# Side-chain swaps in a minibinder against a HEPN domain-containing protein

The target is a HEPN domain-containing protein.

Target sequence: MKEAELLNERSKKFLKEAEDDIKKGFWDLAAFHLEQALQLKLKFLLAKKIGYFSKTHLLSELLREVKKVFPSLSKSLLKEKEKVEELELAYTGARYLPIKYSKEDVKKLLEFVKKAFREVEKHEG

Starting minibinder sequence: SSNSVSFSSPAGRAARRVLLKALYLLESGDENATEESFERLERELEQAREEFDPEDPSNRAVFEHARAALEELRRRAAEARQ

The two are predicted to dock like this:
């Protein structure tokens, strides 16, 4: 429970960091922080509602876990599966992949993550 | 700057699928991350590239970056086996 609240606090902090990165024009760093924000937010939801989460850093695996408890949330987010894949590349692939994100990519990812935060908040209670 | 590669195009989505498969192989461990698995993914990437107009600079950039990324992932998988 305390652990879940720390995850939520960190997730919100990463979202604010991504918004600041965007203001500074750091597109790749923004995408990285957006992935961290969503990853931690999903882990927070799982920790709060069922008491555990997988240690995976793959968003697709986390969304499969979310589907078991909150199938409508998982379906809503996976309607934009391409955004999930872009976020996975921004974090998990950053160690290996010379991929750069544009301002337009990052703006779309920000909108997606903000929507995801609102959808998660509907299920926190 | 603006020398970034967008993966939202049809070419970008095709290349991204191959790269995600390669990343998943590397993350899943030694038994699945074989030279044969990466050789298959390299063929898959080349087949995907052939379906797109090479005279479009964004298609070229996407597949050039994807090929380099796949080579790096293959090298990392080989190192992990040693």
């Amino acid at each position: 429970m305390k652990e879940a609240e720390l995850l939520n606090e960190r997730s919100k902090k990463f979202l604010k960091e991504a918004e600041d990165d965007i203001k500074k024009g750091f597109w790749d760093l923004a995408a990285f922080h957006l992935e961290q924000a969503l990853q931690l937010k999903l882990k927070f939801l799982l920790a709060k509602k069922i008491g555990y989460f997988s240690k995976t850093h793959l968003l697709s695996e986390l969304l499969r876990e979310v589907k078991k408890v909150f199938p409508s949330l998982s379906k809503s987010l996976l309607k934009e599966k391409e955004k999930v894949e872009e976020l996975e590349l921004a974090y998990t692939g950053a160690r290996y992949l010379p991929i750069k994100y544009s301002k337009e990519d990052v703006k779309k990812l920000l909108e997606f993550v903000k929507k995801a935060f609102r959808e998660v908040e509907k299920h926190e209670g | 700057s603006s020398n970034s590669v967008s993966f939202s195009s049809p070419a970008g989505r095709a290349a991204r699928r191959v790269l995600l498969k390669a990343l998943y192989l590397l993350e899943s461990g030694d038994e699945n991350a074989t030279e044969e698995s990466f050789e298959r993914l390299e063929r898959e990437l080349e087949q995907a590239r052939e379906e797109f107009d090479p005279e479009d600079p964004s298609n070229r950039a996407v597949f050039e970056h994807a090929r380099a990324a796949l080579e790096e992932l293959r090298r990392r998988a080989a190192e992990a086996r040693q």

All structures and binding outcomes described here are computed predictions rather than measurements.

## The N-terminal loop and the contacting helices

The first variant, S2E, ranks about level with the starting design, which remains the incumbent, the best design so far. Ser2, in the binder's N-terminal loop, has no consistent contact with the target. The glutamate variant cannot be placed reliably, so it is unclear whether the added charge finds a partner.

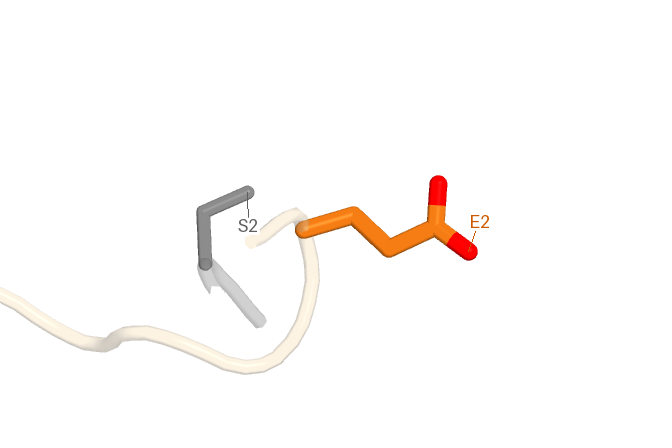
The S2E variant is laid onto the earlier pose, with the old side chain gray and the new one orange; target residues, blue in close-ups, are too distant to be drawn here. Throughout, dashed lines are the polar contacts of just the one model drawn; the text follows the consensus of the predictions, so the two can differ.

S6R/H65V/A69V comes out behind in the prediction and is dropped. In the incumbent, loop residue Ser6 grazes target Asp105, while on helix 3 His65 brushes target Pro98 and Ala69 rests against target Leu97. The swaps put a long cation in the loop and β-branched valines in the helix, where they are generally less favorable. The variant's pose is uncertain, however, and no single swap can be blamed.

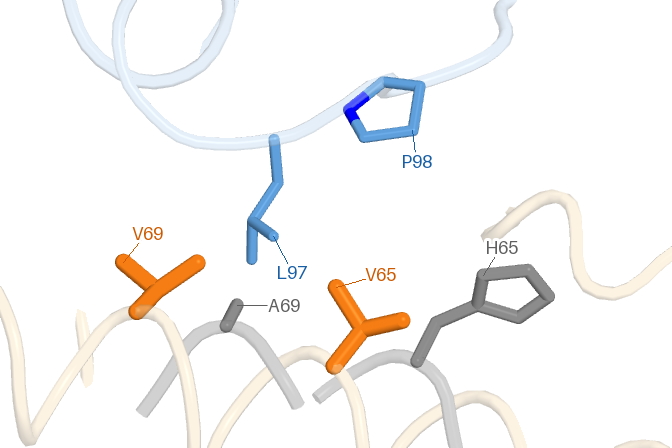
A69V and H65V are shown with target Leu97 and Pro98.

On helix 1, L19K/E27Q ranks lower than the incumbent. Binder Leu19 has no regular partner at this stage, and Glu27 lies against target Thr92. Together the swaps make the helix more positive and remove a hydrophobic side chain, but without a dependable pose the contacts cannot say which change matters.

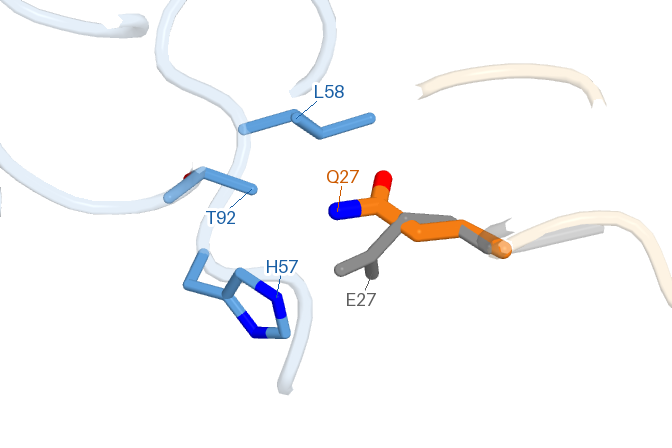
E27Q, with the variant laid onto the earlier pose, appears beside target His57, Leu58 and Thr92.

The combination S4M/E27L/L73I is expected to hurt binding and is also discarded. Beforehand, binder Ser4 meets target Lys100, Glu27 meets target Thr92, and Leu73 on helix 3 sits against target Tyr96 and Leu97. The variant is more hydrophobic, yet its placement is unresolved, leaving the cause of the loss open.

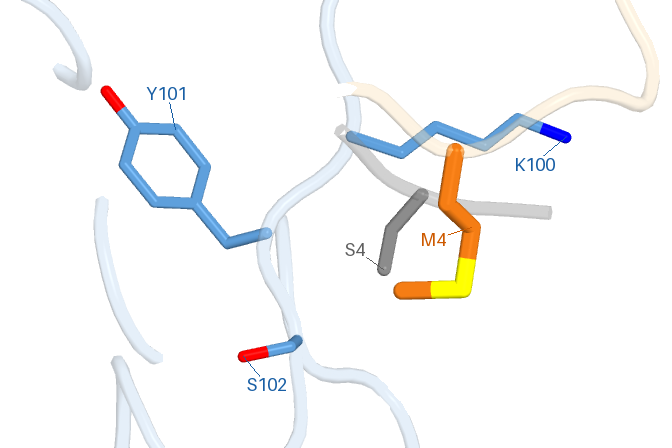
S4M is shown with target Lys100, Tyr101 and Ser102.

S37D/H65A leaves the ranking essentially unchanged, and the starting design stays. Binder position 37, on helix 2, makes no lasting contact as either serine or aspartate. Alanine at 65 gives up only a marginal touch on target Pro98, which suggests that the histidine contributes little here.

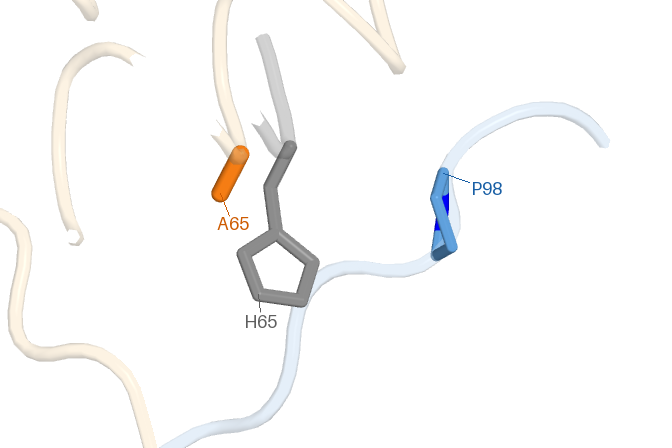
H65A is shown beside target Pro98.

## Helix 3 and the target segment from Thr92 to Lys100

R76W comes out far ahead in the prediction and becomes the incumbent. Arg76, on binder helix 3, leans only on target Tyr96, whereas tryptophan lies against Thr92, Tyr96 and Leu97. A broad, rigid indole probably covers this largely nonpolar patch better than a flexible, charged side chain can.

The interface also shifts elsewhere. The backbone of binder Val5 now forms hydrogen bonds with the backbone of target Lys100 and Ser102, and binder Ser4 reaches that same serine. In exchange, binder Leu23 leaves target Gly93 and Tyr96, and binder Leu26 also loses the tyrosine. Some of the gain may therefore come from a reseating of the binder.

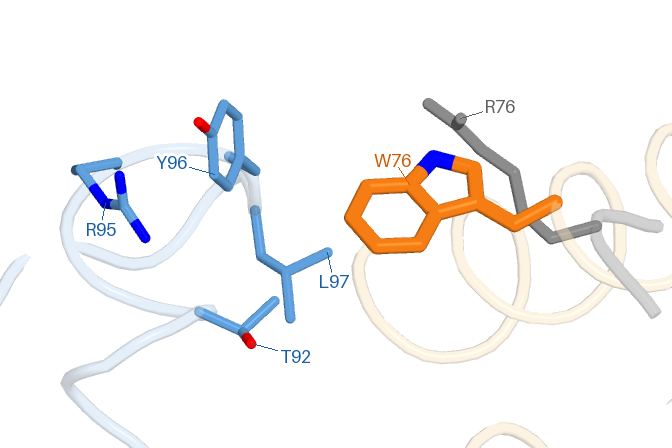
R76W is shown among target Thr92, Arg95, Tyr96 and Leu97.

With H65Q, the design ranks far higher again, and the swap is kept. In the Trp76 incumbent, binder His65 sits against target Ile99 and Lys100. Glutamine instead forms a hydrogen bond to the Lys100 backbone, and its flexible amide plausibly reaches a geometry that the histidine ring cannot. On helix 1, binder Arg13 also gains a salt bridge with target Glu82.

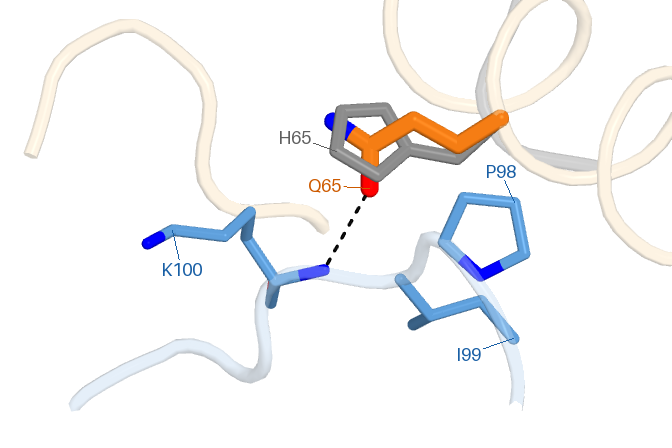
H65Q is shown with target Pro98, Ile99 and Lys100.

## Helix 1 and the neighboring contacts

E27M is expected to reduce affinity sharply and is not retained. By now binder Glu27 both touches target His57 and forms a hydrogen bond with it. Methionine has comparable reach but no carboxylate, so loss of that polar pairing is a reasonable explanation, though the variant yields no trustworthy pose to confirm it. The earlier variants carrying glutamine or leucine here agree with this reading, although both included other swaps.

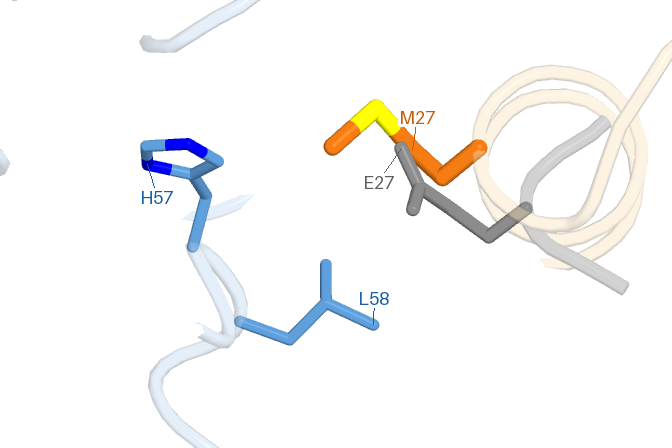
E27M is shown beside target His57 and Leu58.

S4P/R17H/E72V ranks higher, and all three swaps pass into the incumbent. Binder Pro4 keeps the serine's contacts with target Lys100 and Ser102 and may stiffen the loop, where the backbone of Ser2 gains a hydrogen bond to target Lys100. On helix 1, His17 just reaches target Glu85, whereas arginine had no stable partner. On helix 3, Val72 keeps the glutamate's contact with target Leu97 and adds Pro98, offering a nonpolar side chain to a nonpolar surface. Each change could help, but their contributions cannot be separated.

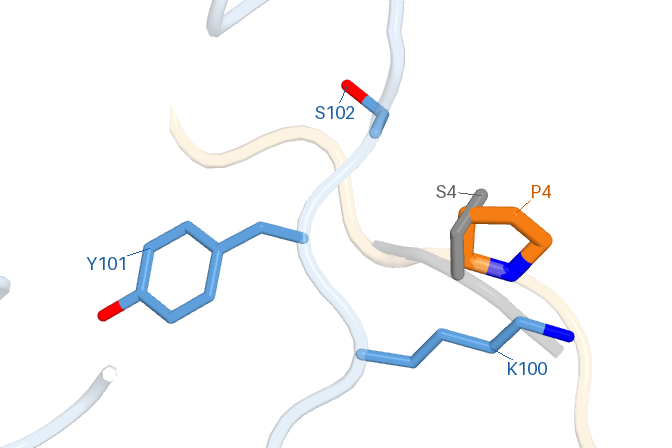
S4P is shown with target Lys100, Tyr101 and Ser102.

The swap L19I falls behind in the prediction, so leucine stays. Both isomers touch target Leu89 from binder helix 1, and the differences lie elsewhere. Binder Phe7 loses target Glu86 and Tyr101, and binder Ala69 loses target Ile99, which binder Gln65 picks up. Branching closer to the backbone may disturb the way the loop and helices fit together against the target.

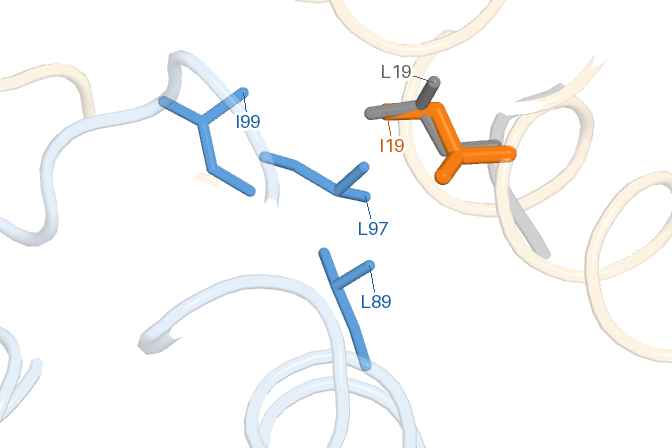
L19I is shown among target Leu89, Leu97 and Ile99.

R13E/L23H/E27S is expected to reduce affinity and is set aside. Reversing the charge at binder position 13 removes the salt bridge to target Glu82. His23 forms a hydrogen bond with target Thr92, replacing leucine's packing against Leu89 and Thr92. Ser27 touches target Leu58 but lacks the glutamate's bond to His57, and binder Arg16 gains packing with target Glu82 while losing Leu89. The new hydrogen bond apparently does not repay these combined losses.

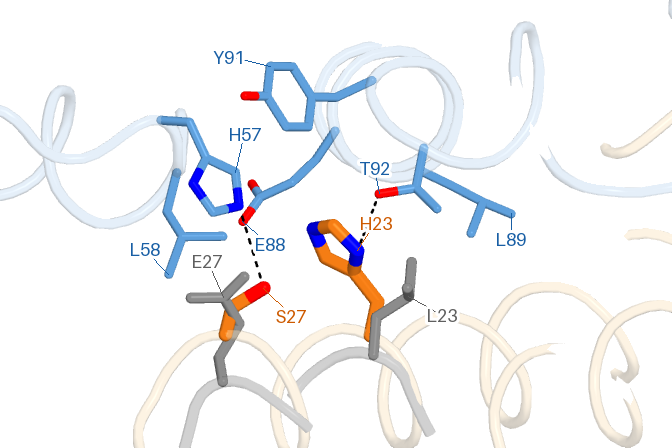
L23H and E27S are shown with target His57, Leu58, Glu88, Leu89, Tyr91 and Thr92.

A related variant, L20H/L23M/E27S, likewise ranks below the incumbent. Binder Leu20 spans target Glu85, Glu88 and Leu89; histidine keeps Glu85 and bonds to Glu88 but gives up Leu89. Met23 preserves the contacts with target Leu89 and Thr92, while Ser27 only skims target His57 and Leu58. Binder Arg16 also loses its bridge to target Glu86 and its contact with Leu89, and binder Val5 loses its backbone bond to target Ser102. This variant and the previous one both sacrifice the His57 bond and some coverage of Leu89, and either loss could contribute.

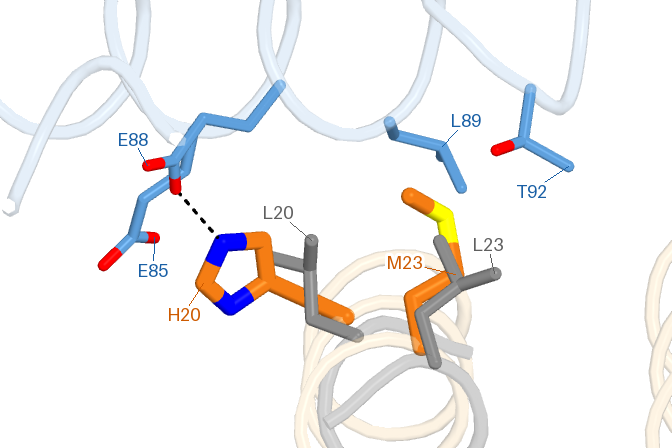
L20H and L23M are shown with target Glu85, Glu88, Leu89 and Thr92.

## Helix 3 and the N-terminal loop

The reversion W76R ranks far lower, and tryptophan is retained. Binder Trp76 covers target Thr92 and Tyr96 in the incumbent, whereas arginine holds only Tyr96. A new contact between binder Tyr24 and target Leu58 does not compensate. The large predicted preference for tryptophan thus appears as an isolated swap in two different backgrounds.

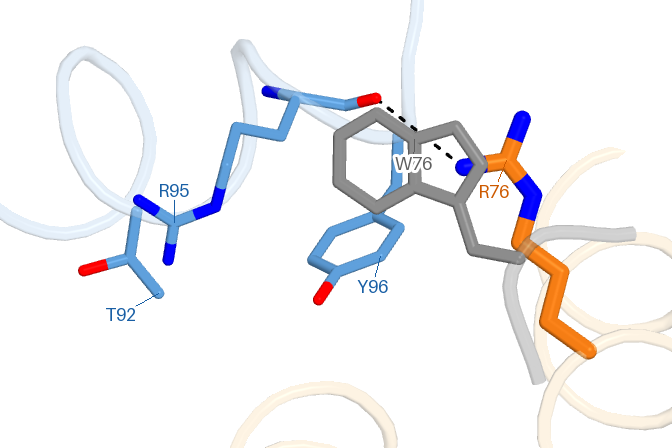
W76R is shown with target Thr92, Arg95 and Tyr96.

N3W makes no appreciable difference to the prediction and is not adopted. Asn3, in the binder loop, has only a glancing contact with target Lys100, and tryptophan finds no steady partner. A large aromatic ring seems to offer little where it has no surface to lie on.

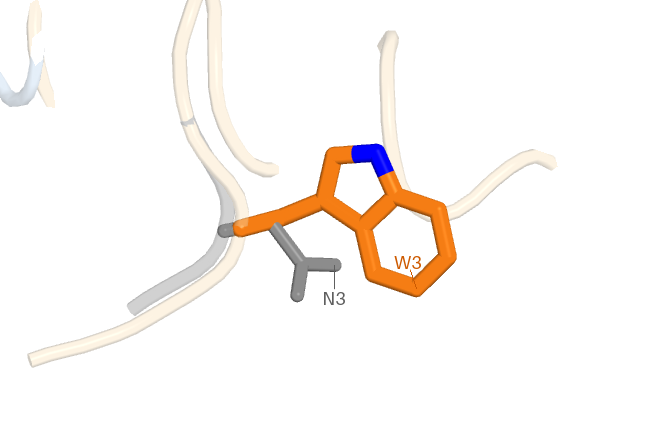
N3W is shown, with no target residue near enough to be drawn.

Q65D is expected to hurt binding severely, so glutamine stays. The binder's aspartate rests against target Ile99 and makes no hydrogen bond to the Lys100 backbone. It is shorter than glutamine and, when charged, cannot donate a hydrogen bond, either of which could explain the loss. The effects spread: binder Ser2 and Val5 lose their bonds to target Lys100 and Ser102, respectively, and binder Glu27 loses its packing against target His57.

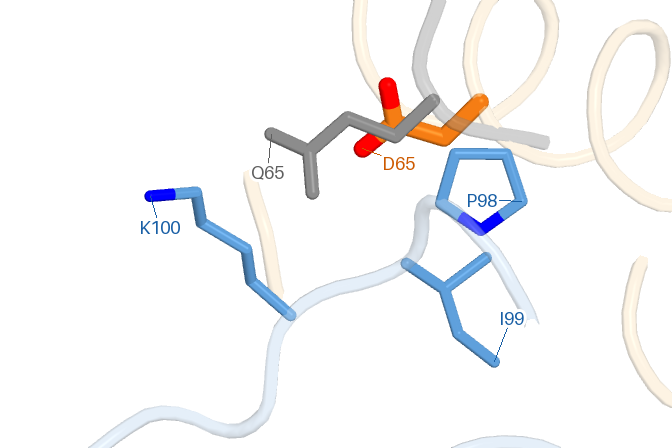
Q65D is shown beside target Pro98, Ile99 and Lys100.

L73R comes out far behind the incumbent. Binder Leu73 lies against target Leu97, but the arginine variant is modelled in a different pose, where the new side chain touches target Phe14, forms a salt bridge with Glu17 and bonds to His33. A likely reading is that a long cation fits poorly against Leu97 and disfavors the original arrangement. New polar contacts are not in themselves evidence of a better design.

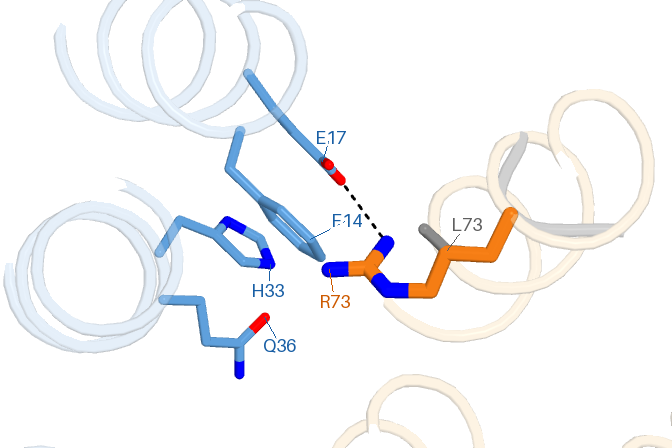
L73R, with the old binder laid onto the new pose, appears with target Phe14, Glu17, His33 and Gln36.

## The acidic surfaces around target Glu86 and Asp105

R16L/A69S is expected to enhance affinity, and both swaps are carried forward. Arg16, on binder helix 1, forms salt bridges with target Glu82, Glu85 and Glu86 while lying along Glu85, Glu86 and Leu89. Leucine gives up the bridges and keeps the packing. Exposed salt bridges often yield little once desolvation and lost flexibility are paid for, so a compact hydrophobe may serve well here. On helix 3, Ser69 retains alanine's contact with target Leu97 but not Ile99. Neither swap is tested alone, so the gain belongs to the pair.

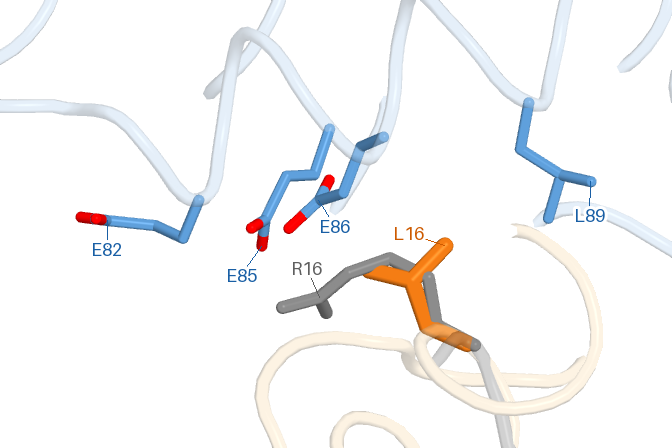
R16L is shown with target Glu82, Glu85, Glu86 and Leu89.

V5F/S8A ranks about even with the incumbent and does not replace it. In the binder loop, Phe5 adds contact with target Ile99 and keeps the backbone bond to Lys100, but loses the one to Ser102. Ala8 cannot make the serine's hydrogen bond to target Asp105, and binder Ser6 loses its own bond to that aspartate, although binder Phe7 gains packing against it. The added packing and lost hydrogen bonds appear roughly to cancel.

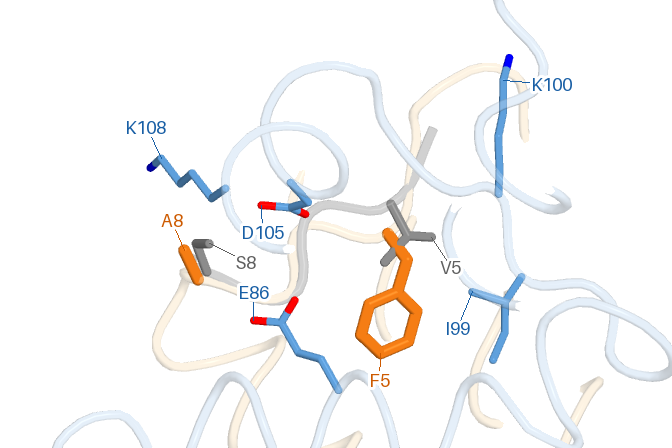
V5F and S8A are shown with target Glu86, Ile99, Lys100, Asp105 and Lys108.

## The interface as a whole

The best design overall carries S4P/R16L/R17H/H65Q/A69S/E72V/R76W. It ranks far higher than the starting design, and its interface is predicted with confidence.

Final sequence: SSNPVSFSSPAGRAALHVLLKALYLLESGDENATEESFERLERELEQAREEFDPEDPSNRAVFEQARASLEVLRRWAAEARQ

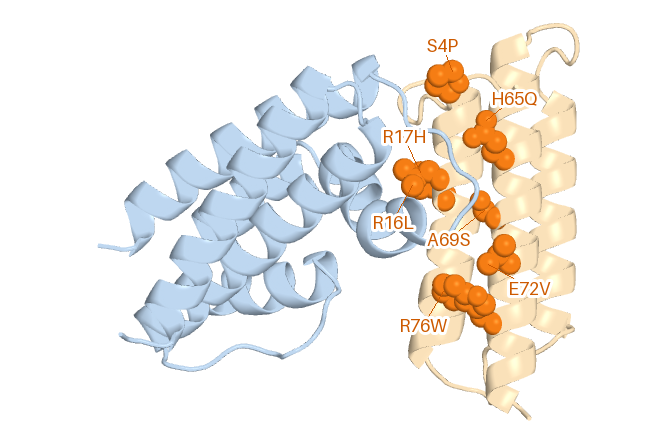
The final complex is shown with the target pale blue, the binder pale orange and the side chains that differ from the start as orange spheres.

The predictions most clearly favor three features of binder helix 3: tryptophan at 76 against target Thr92 and Tyr96, glutamine at 65 bonded to the target Lys100 backbone, and leucine at 73 against target Leu97. Binder Ser69 and Val72 also meet that leucine, though their support comes only from combined swaps.

On helix 1, the predictions favor glutamate at 27 to pair with target His57, and leucines at 16, 19, 20 and 23 around target Leu89; of these leucines, only the one at 19 is tested alone. Polar residues border this patch, with binder His17 and Tyr24 bonding to target Glu85 and Glu88, respectively, and binder Arg13 lying against target Glu82. The favored N-terminal loop pairs its backbone with target Lys100 and Ser102, offers Ser6 and Ser8 to target Asp105, and sets Phe7 among target Glu86, Leu89, Ile99 and Tyr101.

The predictions argue against arginine at binder positions 73 or 76, aspartate at 65, isoleucine at 19 and replacement of Glu27. More tentatively, they disfavor histidine at 20 or 23 and an acid at 13. Overall, they favor a binder that covers the target's Leu89, Tyr96 and Leu97 with well-fitted nonpolar side chains and places polar groups where they can reach a specific partner.